The target is a lambda repressor-like DNA-binding protein.

Target sequence: MQTLAEIIKEYRSEHNLSLREFSNLCGVSHTYIDKIEKNRDPRNGKAVEPTLDMLEKMSFGLNLTLKELLTKLGKIQPNTQQDDELLKKVNSKEDNEVNELINRLASLDSDDKNAIKKMIDNAYYKAVNTKKE

Starting minibinder: SPAAVREIKRLIQKAQRDFDRSVDAAREYRRAMRRNDPAAQRIRRRVLRHYGRMLRYIHQINEIEAQ

Modelled complex:
């Protein structure tokens, strides 16, 4: 069992990610991640307790499923009926969406890849064209 | 602004890199699943990592363009 702070620090160190880079991957504010990593210091009643939604966002940035993160935090006890039902819902929905994504990515041919890369380039082209005002 | 244009260009390059890596990892995952390779779950996580990073870079570009 690990604290969330330990999991995040270890991941950032392994992957040479700044706090800002990690927060961007998660879609969570830089300040919030900083408070989580420093959580053992504040004893003023402002303990950081992430919601399930926040943990889901962090699991994405940590390259973990939500189930794996909850297990590492010790929040899931596979022997409880409530925890089992929550895990079944999360795993079923998440697996279906991920399977579809991976199948689509693996099926892209060169023309499709180039089209998507051109769409990404288009954001740059728009910025250049609108920089005048 | 020139600073915004430079940042968008940097983010585009990162997004394209992670897009390519996500496609490569997805093809690798499909092969690993066919052969029951125990590394398949690790490869699956790599797909999601690269794809997710690509999406975050694209979101940042959109934020800059929306000002």
């Amino acid at each position: 069992m690990q604290t969330l702070a330990e999991i995040i620090k270890e991941y950032r160190s392994e992957h040479n990610l700044s706090l800002r880079e990690f927060s961007n991957l998660c879609g969570v504010s830089h300040t919030y991640i900083d408070k989580i990593e420093k959580n053992r210091d504040p004893r003023n009643g402002k303990a950081v307790e992430p919601t399930l939604d926040m943990l889901e966002k962090m699991s994405f940035g940590l390259n973990l499923t939500l189930k794996e993160l909850l297990t590492k935090l010790g929040k899931i006890q596979p022997n409880t009926q409530q925890d089992d039902e929550l895990l079944k819902k999360v795993n079923s929905k998440e697996d279906n969406e991920v399977n579809e994504l991976i199948n689509r990515l693996a099926s892209l041919d060169s023309d499709d890849k180039n089209a998507i890369k051109k769409m990404i380039d288009n954001a740059y082209y728009k910025a250049v064209n609108t920089k005048k005002e | 602004s020139p600073a915004a244009v430079r940042e968008i260009k940097r983010l585009i390059q990162k997004a394209q890199r992670d897009f390519d890596r996500s496609v490569d990892a997805a093809r690798e995952y499909r092969r690993a699943m066919r052969r029951n390779d125990p590394a398949a779950q690790r490869i699956r996580r790599r797909v999601l990592r690269h794809y997710g990073r690509m999406l975050r870079y694209i979101h940042q570009i959109n934020e800059i363009e929306a000002q």

Every structure and every change in binding described here is computed, not measured.

We begin with R30→Y, on the binder's first helix, where the arginine rests against the target's A106 and hydrogen-bonds to its S107. The predicted verdict is a roughly equivalent binder, so we keep the starting design. Tyrosine gives up the hydrogen bond and lies across target I102, N103 and A106. The broader packing may roughly repay the lost bond.

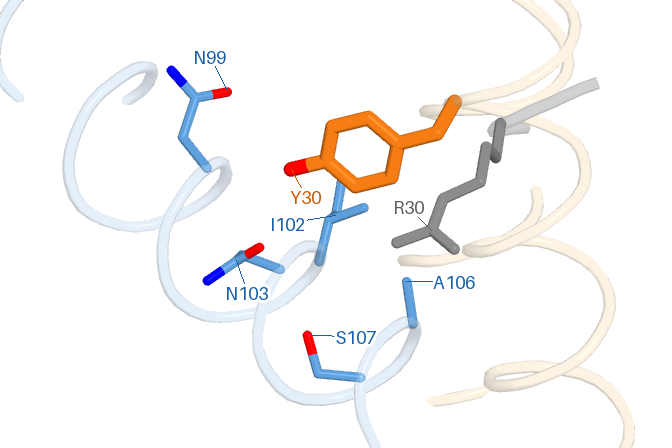
R30→Y near target I102, N103, A106 and S107, with the old side chain gray, the new one orange and the target's residues blue. Here and below, any dashes link polar atoms that lie close in one sampled model; only those that persist from model to model count as bonds in the text.

Next comes I12→F + I58→V. The binder's I12 sits against target I120 and Y124, while I58, on its second helix, only grazes I120. Introducing the pair decreases predicted affinity, and we leave it behind. No reliable bound structure emerges. The ring could be too bulky or the valine too short; we cannot separate the two.

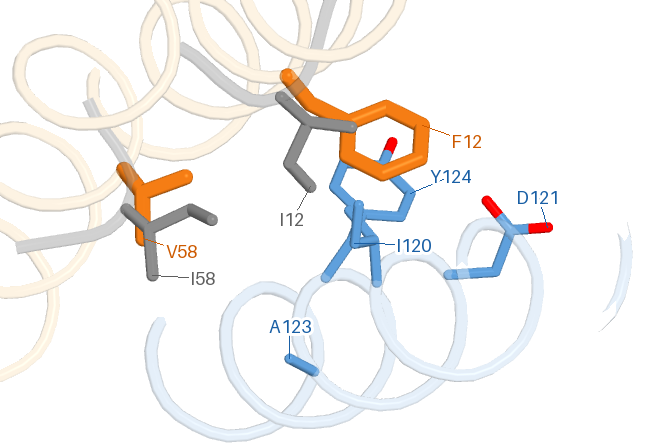
I12→F + I58→V beside target I120, D121, A123 and Y124.

Now take F19→Y + I61→Y. The phenylalanine nestles among target L108, K113, I116 and K117, and the isoleucine just brushes target A123. Binding-wise, this variant is predicted to be severely impaired, and it is dropped. Its placement is uncertain. Burying a hydroxyl at position 19 might be costly, but so might fitting a large ring at 61.

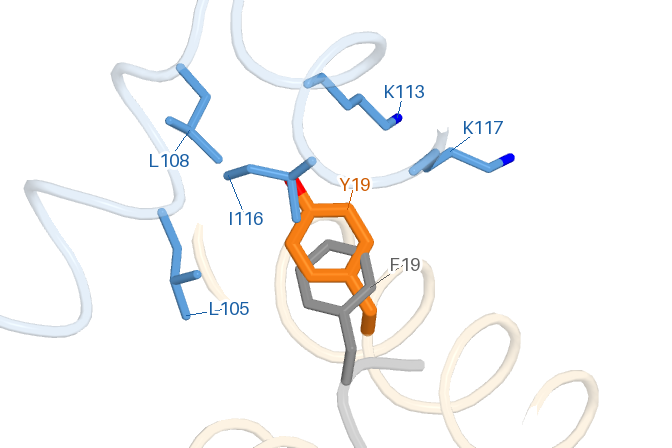
F19→Y among target L105, L108, K113, I116 and K117.

In D20→K + Y29→Q, we replace an aspartate that forms salt bridges with target K113 and K117, and a tyrosine that leans on target I102. With these edits, the binder is expected to hold the target far less firmly, so neither stays. There is no dependable pose to inspect. Lysine facing lysines would probably be repelled, and glutamine may cover I102 poorly.

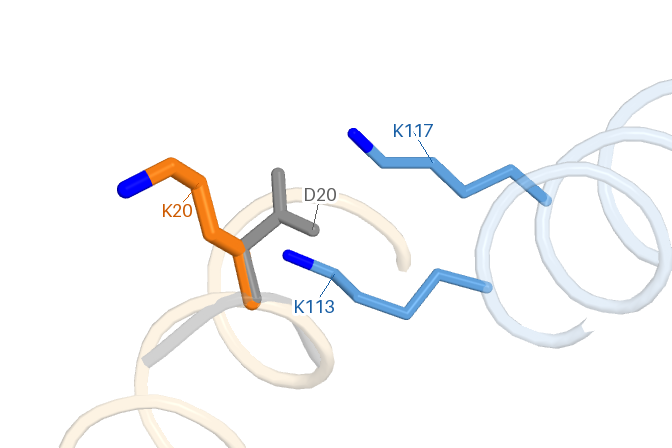
D20→K shown with target K113 and K117.

R44→Y takes us to the second helix. This arginine pairs with the target's D95, hydrogen-bonds to its N99 and lies along its V98 and I102. What follows for binding is a predicted impairment, and the arginine stays. We get no trustworthy view of the tyrosine's contacts, but a neutral ring cannot form a salt bridge, which may explain the loss.

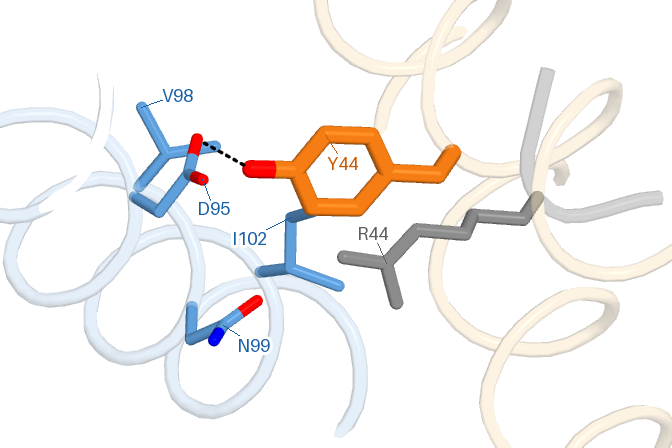
R44→Y beside target D95, V98, N99 and I102.

Back on the first helix, consider V5→I + Q16→K. The valine hardly reaches target Y124, A127, V128 and K131. The glutamine touches target I120 and hydrogen-bonds to D121 and the backbone of K117. The computed verdict is an improved binder, which becomes the best design so far. Isoleucine now meets target V128, while lysine runs along K117 and I120 and forms a salt bridge with D121. Added nonpolar contact and a matched charge could both help, though neither is tested alone.

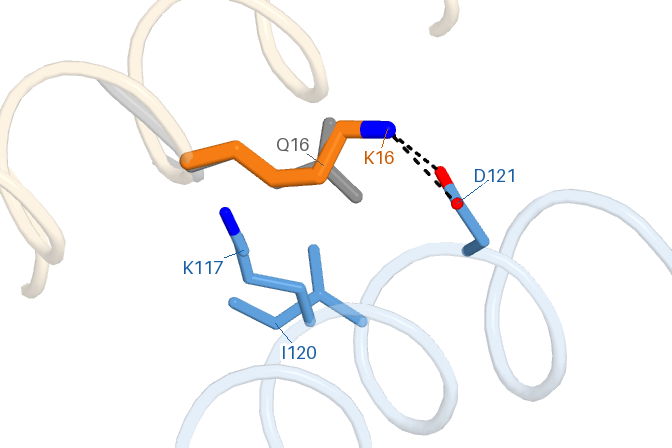
Q16→K with target K117, I120 and D121.

On that design we try I12→S, replacing the side chain that contacts target I120 and Y124. Introducing serine increases predicted affinity, and we carry it forward. Serine itself scarcely meets the target, but binder I5 gains contact with target A127, and binder I8 and E65 both reach target A123. A smaller residue here probably lets the surrounding helices settle closer.

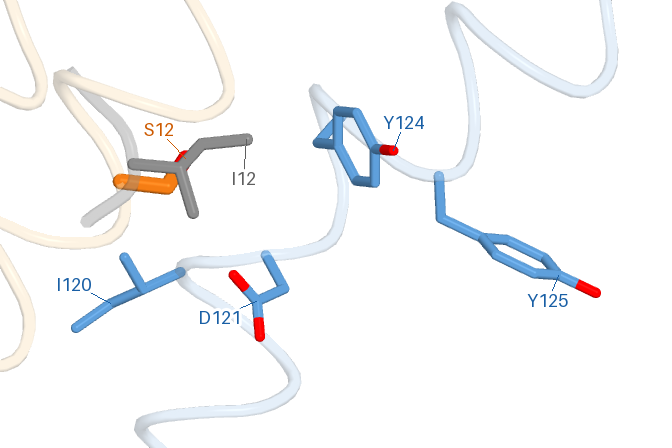
I12→S near target I120, D121, Y124 and Y125.

V23→L lengthens a first-helix side chain that touches target L105 and K113. In modelled binding, the variant is impaired, so valine remains. Leucine keeps K113 but trades L105 for target L108, suggesting that this space suits the shorter side chain.

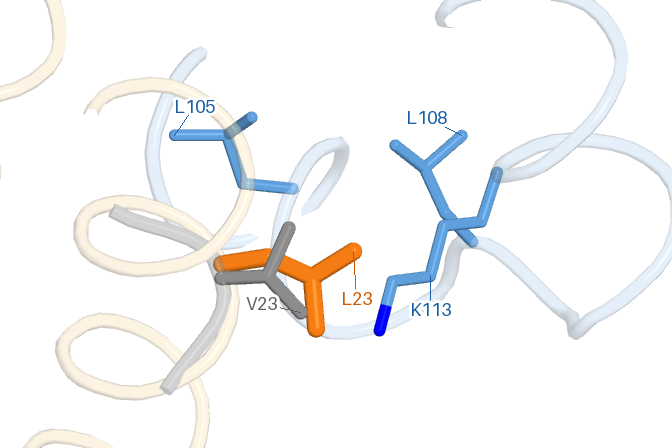
V23→L beside target L105, L108 and K113.

The next trial is F19→Y + M54→L. Binder F19 still sits among target L108, K113, I116 and K117, and M54, on the second helix, skims target I120. With this pair, the binder is predicted to grip much less firmly, and we discard it. Tyrosine keeps the ring's neighbours and adds I120, while leucine stays marginal. Those contacts don't explain the loss. Both trials containing F19→Y fare badly, which casts suspicion on the hydroxyl, but neither isolates it.

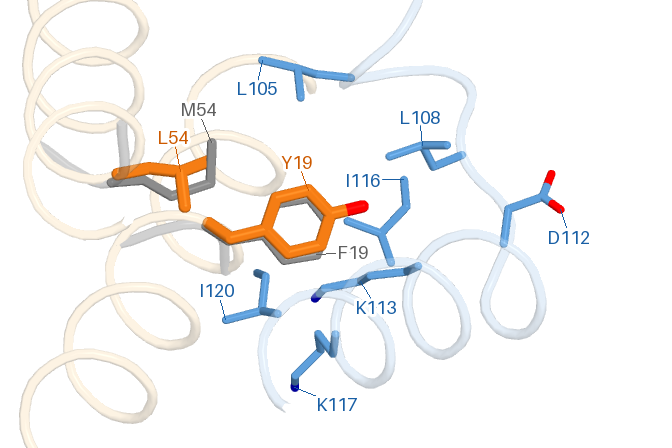
F19→Y + M54→L with target L108, K113, I116, K117 and I120.

L48→V shortens a second-helix residue resting on target V98. The predicted consequence is essentially no net effect, and we keep leucine. Valine still reaches V98, although binder R30 loses a hydrogen bond to the backbone of target N103, and binder R44 loses touch with target I102. Either nonpolar side chain seems adequate here.

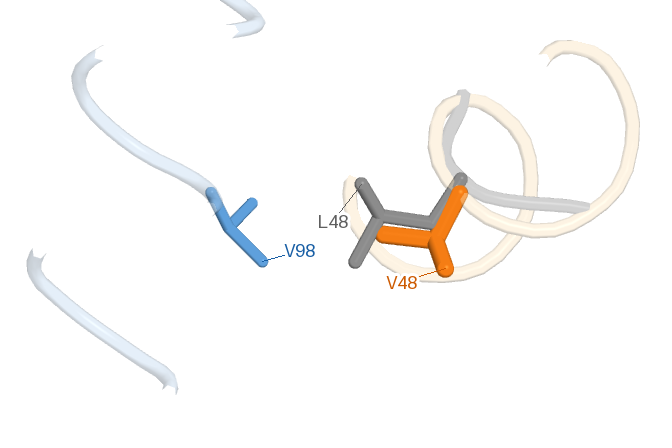
L48→V next to target V98.

Now consider S22→M + R30→H, both on the first helix. The serine lies at the edge of target L105. The arginine contacts target A106 and hydrogen-bonds to S107 and the N103 backbone. The prediction's verdict is an impaired binder, so neither edit is kept. Methionine reaches L105, but binder V23 and Y51 lose it. Histidine hydrogen-bonds to N103 and keeps A106, while letting go of S107. Methionine may be displacing useful neighbours, particularly since position 30 tolerates tyrosine, but histidine could share the blame.

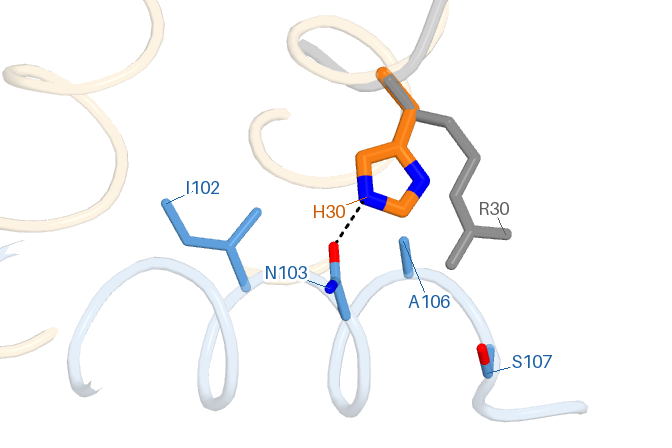
R30→H near target I102, N103, A106 and S107.

V23→K + E65→A changes the valine against target L105 and K113, along with a glutamate near the end of the second helix that touches target A123. Introducing them sharply decreases computed affinity, and both are set aside. Lysine hydrogen-bonds to the backbone of target L108, while binder R27 loses its own bond there, and alanine hardly reaches A123. As with leucine, position 23 loses L105, so a longer side chain may again fit poorly, though E65→A could contribute.

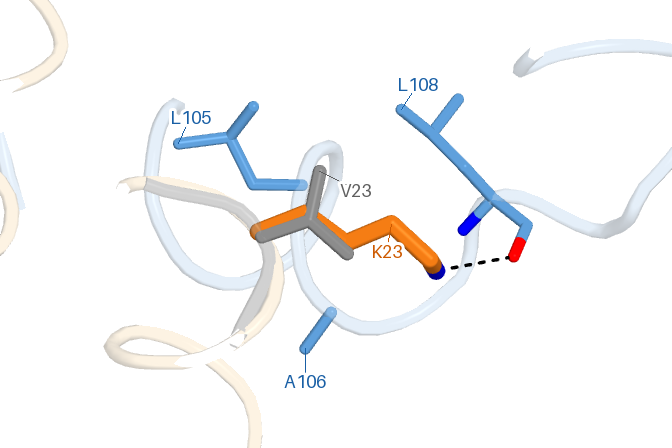
V23→K beside target L105, A106 and L108.

What about A26→Y? This first-helix alanine lies against target I102, L105 and A106. For binding, the variant is predicted to be greatly impaired, and alanine stays. No convincing pose is found. The likely reason is size: where a methyl group already meets the target's helix, an aromatic ring would push the surfaces apart.

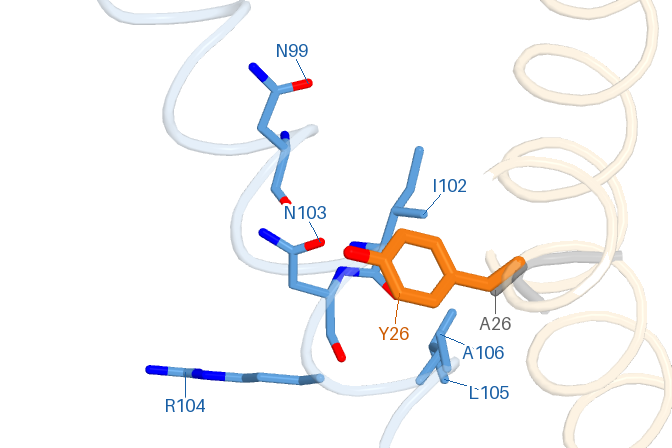
A26→Y with target I102, N103, L105 and A106.

We turn to K16→N + Y29→I. The lysine lies along target K117 and I120 and pairs with D121, and the tyrosine covers target I102. With these edits, the binder's modelled hold is far weaker, so we keep neither. The new contacts are unresolved. Asparagine lacks lysine's reach and charge, and isoleucine lacks tyrosine's broad face, so either could be responsible.

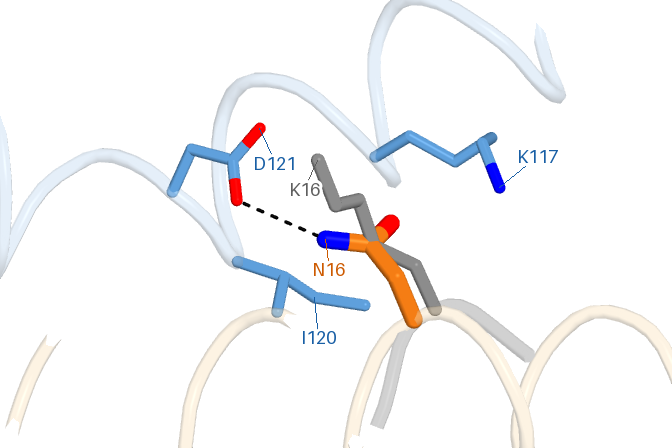
K16→N near target K117, I120 and D121.

I8→L + R53→A makes an edit in each helix. The isoleucine contacts target A123 and Y124, while the arginine has no consistent partner on the target. What follows is a predicted enhancement of binding, and this becomes the best design so far. The binder shifts its pose. Leucine lies against target Y124, A127 and V128, and alanine meets target N24 and L25. Binder K14 gains a salt bridge with target E21, and binder S12 and A15 gain packing, although I5 and V23 lose some. Removing the long arginine may let the target's N-terminal region approach, but the leucine could also drive the shift.

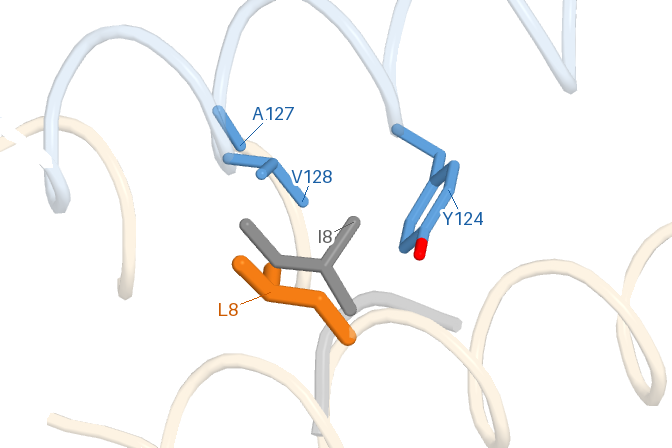
I8→L beside target Y124, A127 and V128.

From there we try F19→E, putting an acid in place of the ring among target L108, K113, I116 and K117. The computed verdict is a severely impaired binder, and phenylalanine is retained. Glutamate keeps I116 and forms a salt bridge with K117, but loses L108 and K113. Salt bridges also disappear between binder D20 and target K113, and between binder E65 and target K126. Despite its lysines, this site apparently prefers a nonpolar ring, which would also fit the tyrosine trials.

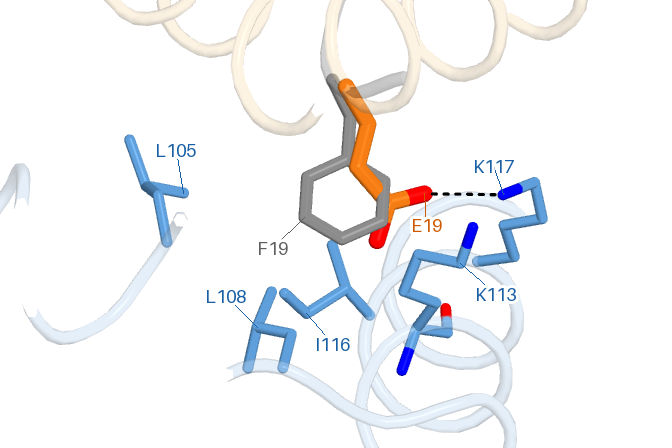
F19→E among target L105, L108, K113, I116 and K117.

Next is E65→L. In the current pose, this glutamate lies against target K126, A127 and T130, with a salt bridge to K126 and a hydrogen bond to T130. Introducing leucine lowers predicted affinity, so it is not kept. It contacts target A123 instead, and binder L8 and S12 lose packing. The glutamate's polar bonds probably help hold this end of the binder in position.

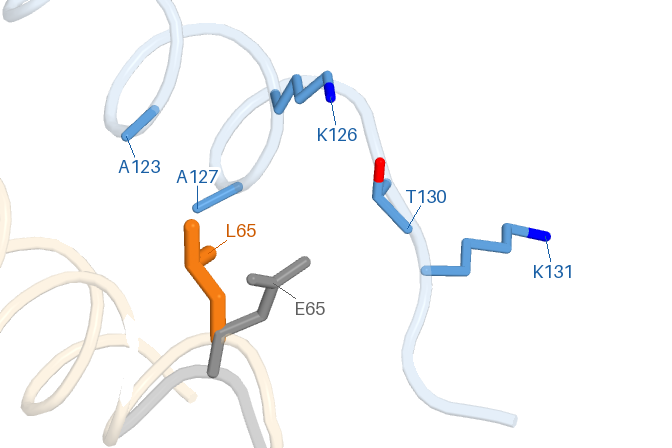
E65→L with target A123, K126, A127 and T130.

Now take S12→I + E65→L. The serine touches target Y124, and the glutamate has those same bonds to target K126 and T130. Binding-wise, the combination is predicted to be heavily impaired, and we drop it. Isoleucine contacts target I120, A123 and Y124, and leucine reaches A123 and A127. However, binder I5 loses target V128, and binder L8 loses Y124 and A127. Since E65→L alone costs less, isoleucine appears to add a penalty, perhaps by making its own contacts at its neighbours' expense.

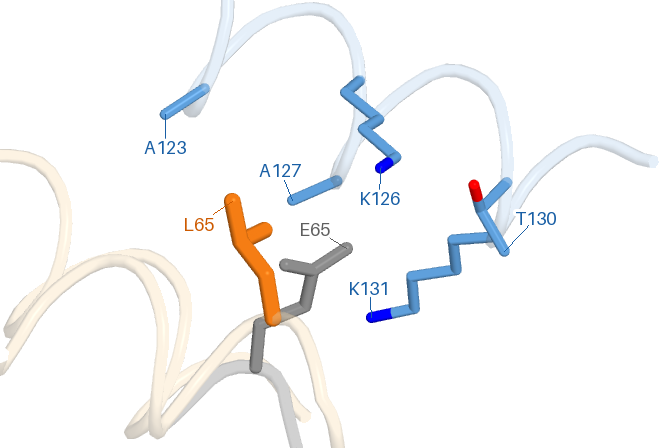
E65→L near target A123, K126, A127, T130 and K131.

The best design overall carries V5→I + I8→L + I12→S + Q16→K + R53→A. It is predicted to bind far better than the starting design, with a confidently modelled interface.

Final sequence: SPAAIRELKRLSQKAKRDFDRSVDAAREYRRAMRRNDPAAQRIRRRVLRHYGAMLRYIHQINEIEAQ

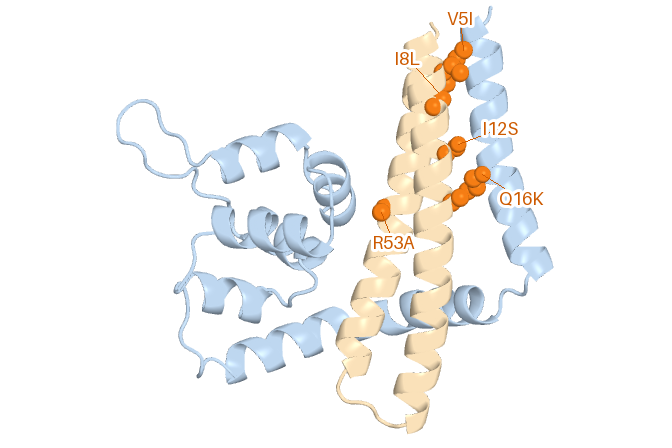
The whole final complex, with the target pale blue, the binder pale orange and the side chains that differ from the start as orange spheres.

So what does this target want from a binder? In the middle of the first helix, the predictions favor closely fitted nonpolar side chains: phenylalanine at 19 against target L108 and I116, compact valine at 23, and alanine at 26 against target L105 and A106. Nearer the binder's N-terminus, they favor a small serine at 12, with I5 and L8 covering the target from Y124 to V128, though those two each arrive with another edit.

Around that core, they favor matched charges: binder K16 with target D121, binder D20 with target K113 and K117, binder R44 with target D95, and binder E65 with target K126. The best model also engages the target's N-terminal region, with binder A53 against target N24 and L25, and binder R45 and R49 against target F60. Binder positions 30 and 48 allow some latitude, accepting tyrosine and valine respectively.

The predictions argue against extra bulk at binder positions 12, 23 and 26, against an acid and possibly a hydroxyl at 19, and against trading established salt bridges for nonpolar surface. Above all, they favor side chains that leave their neighbours well seated, even when that means making less contact themselves.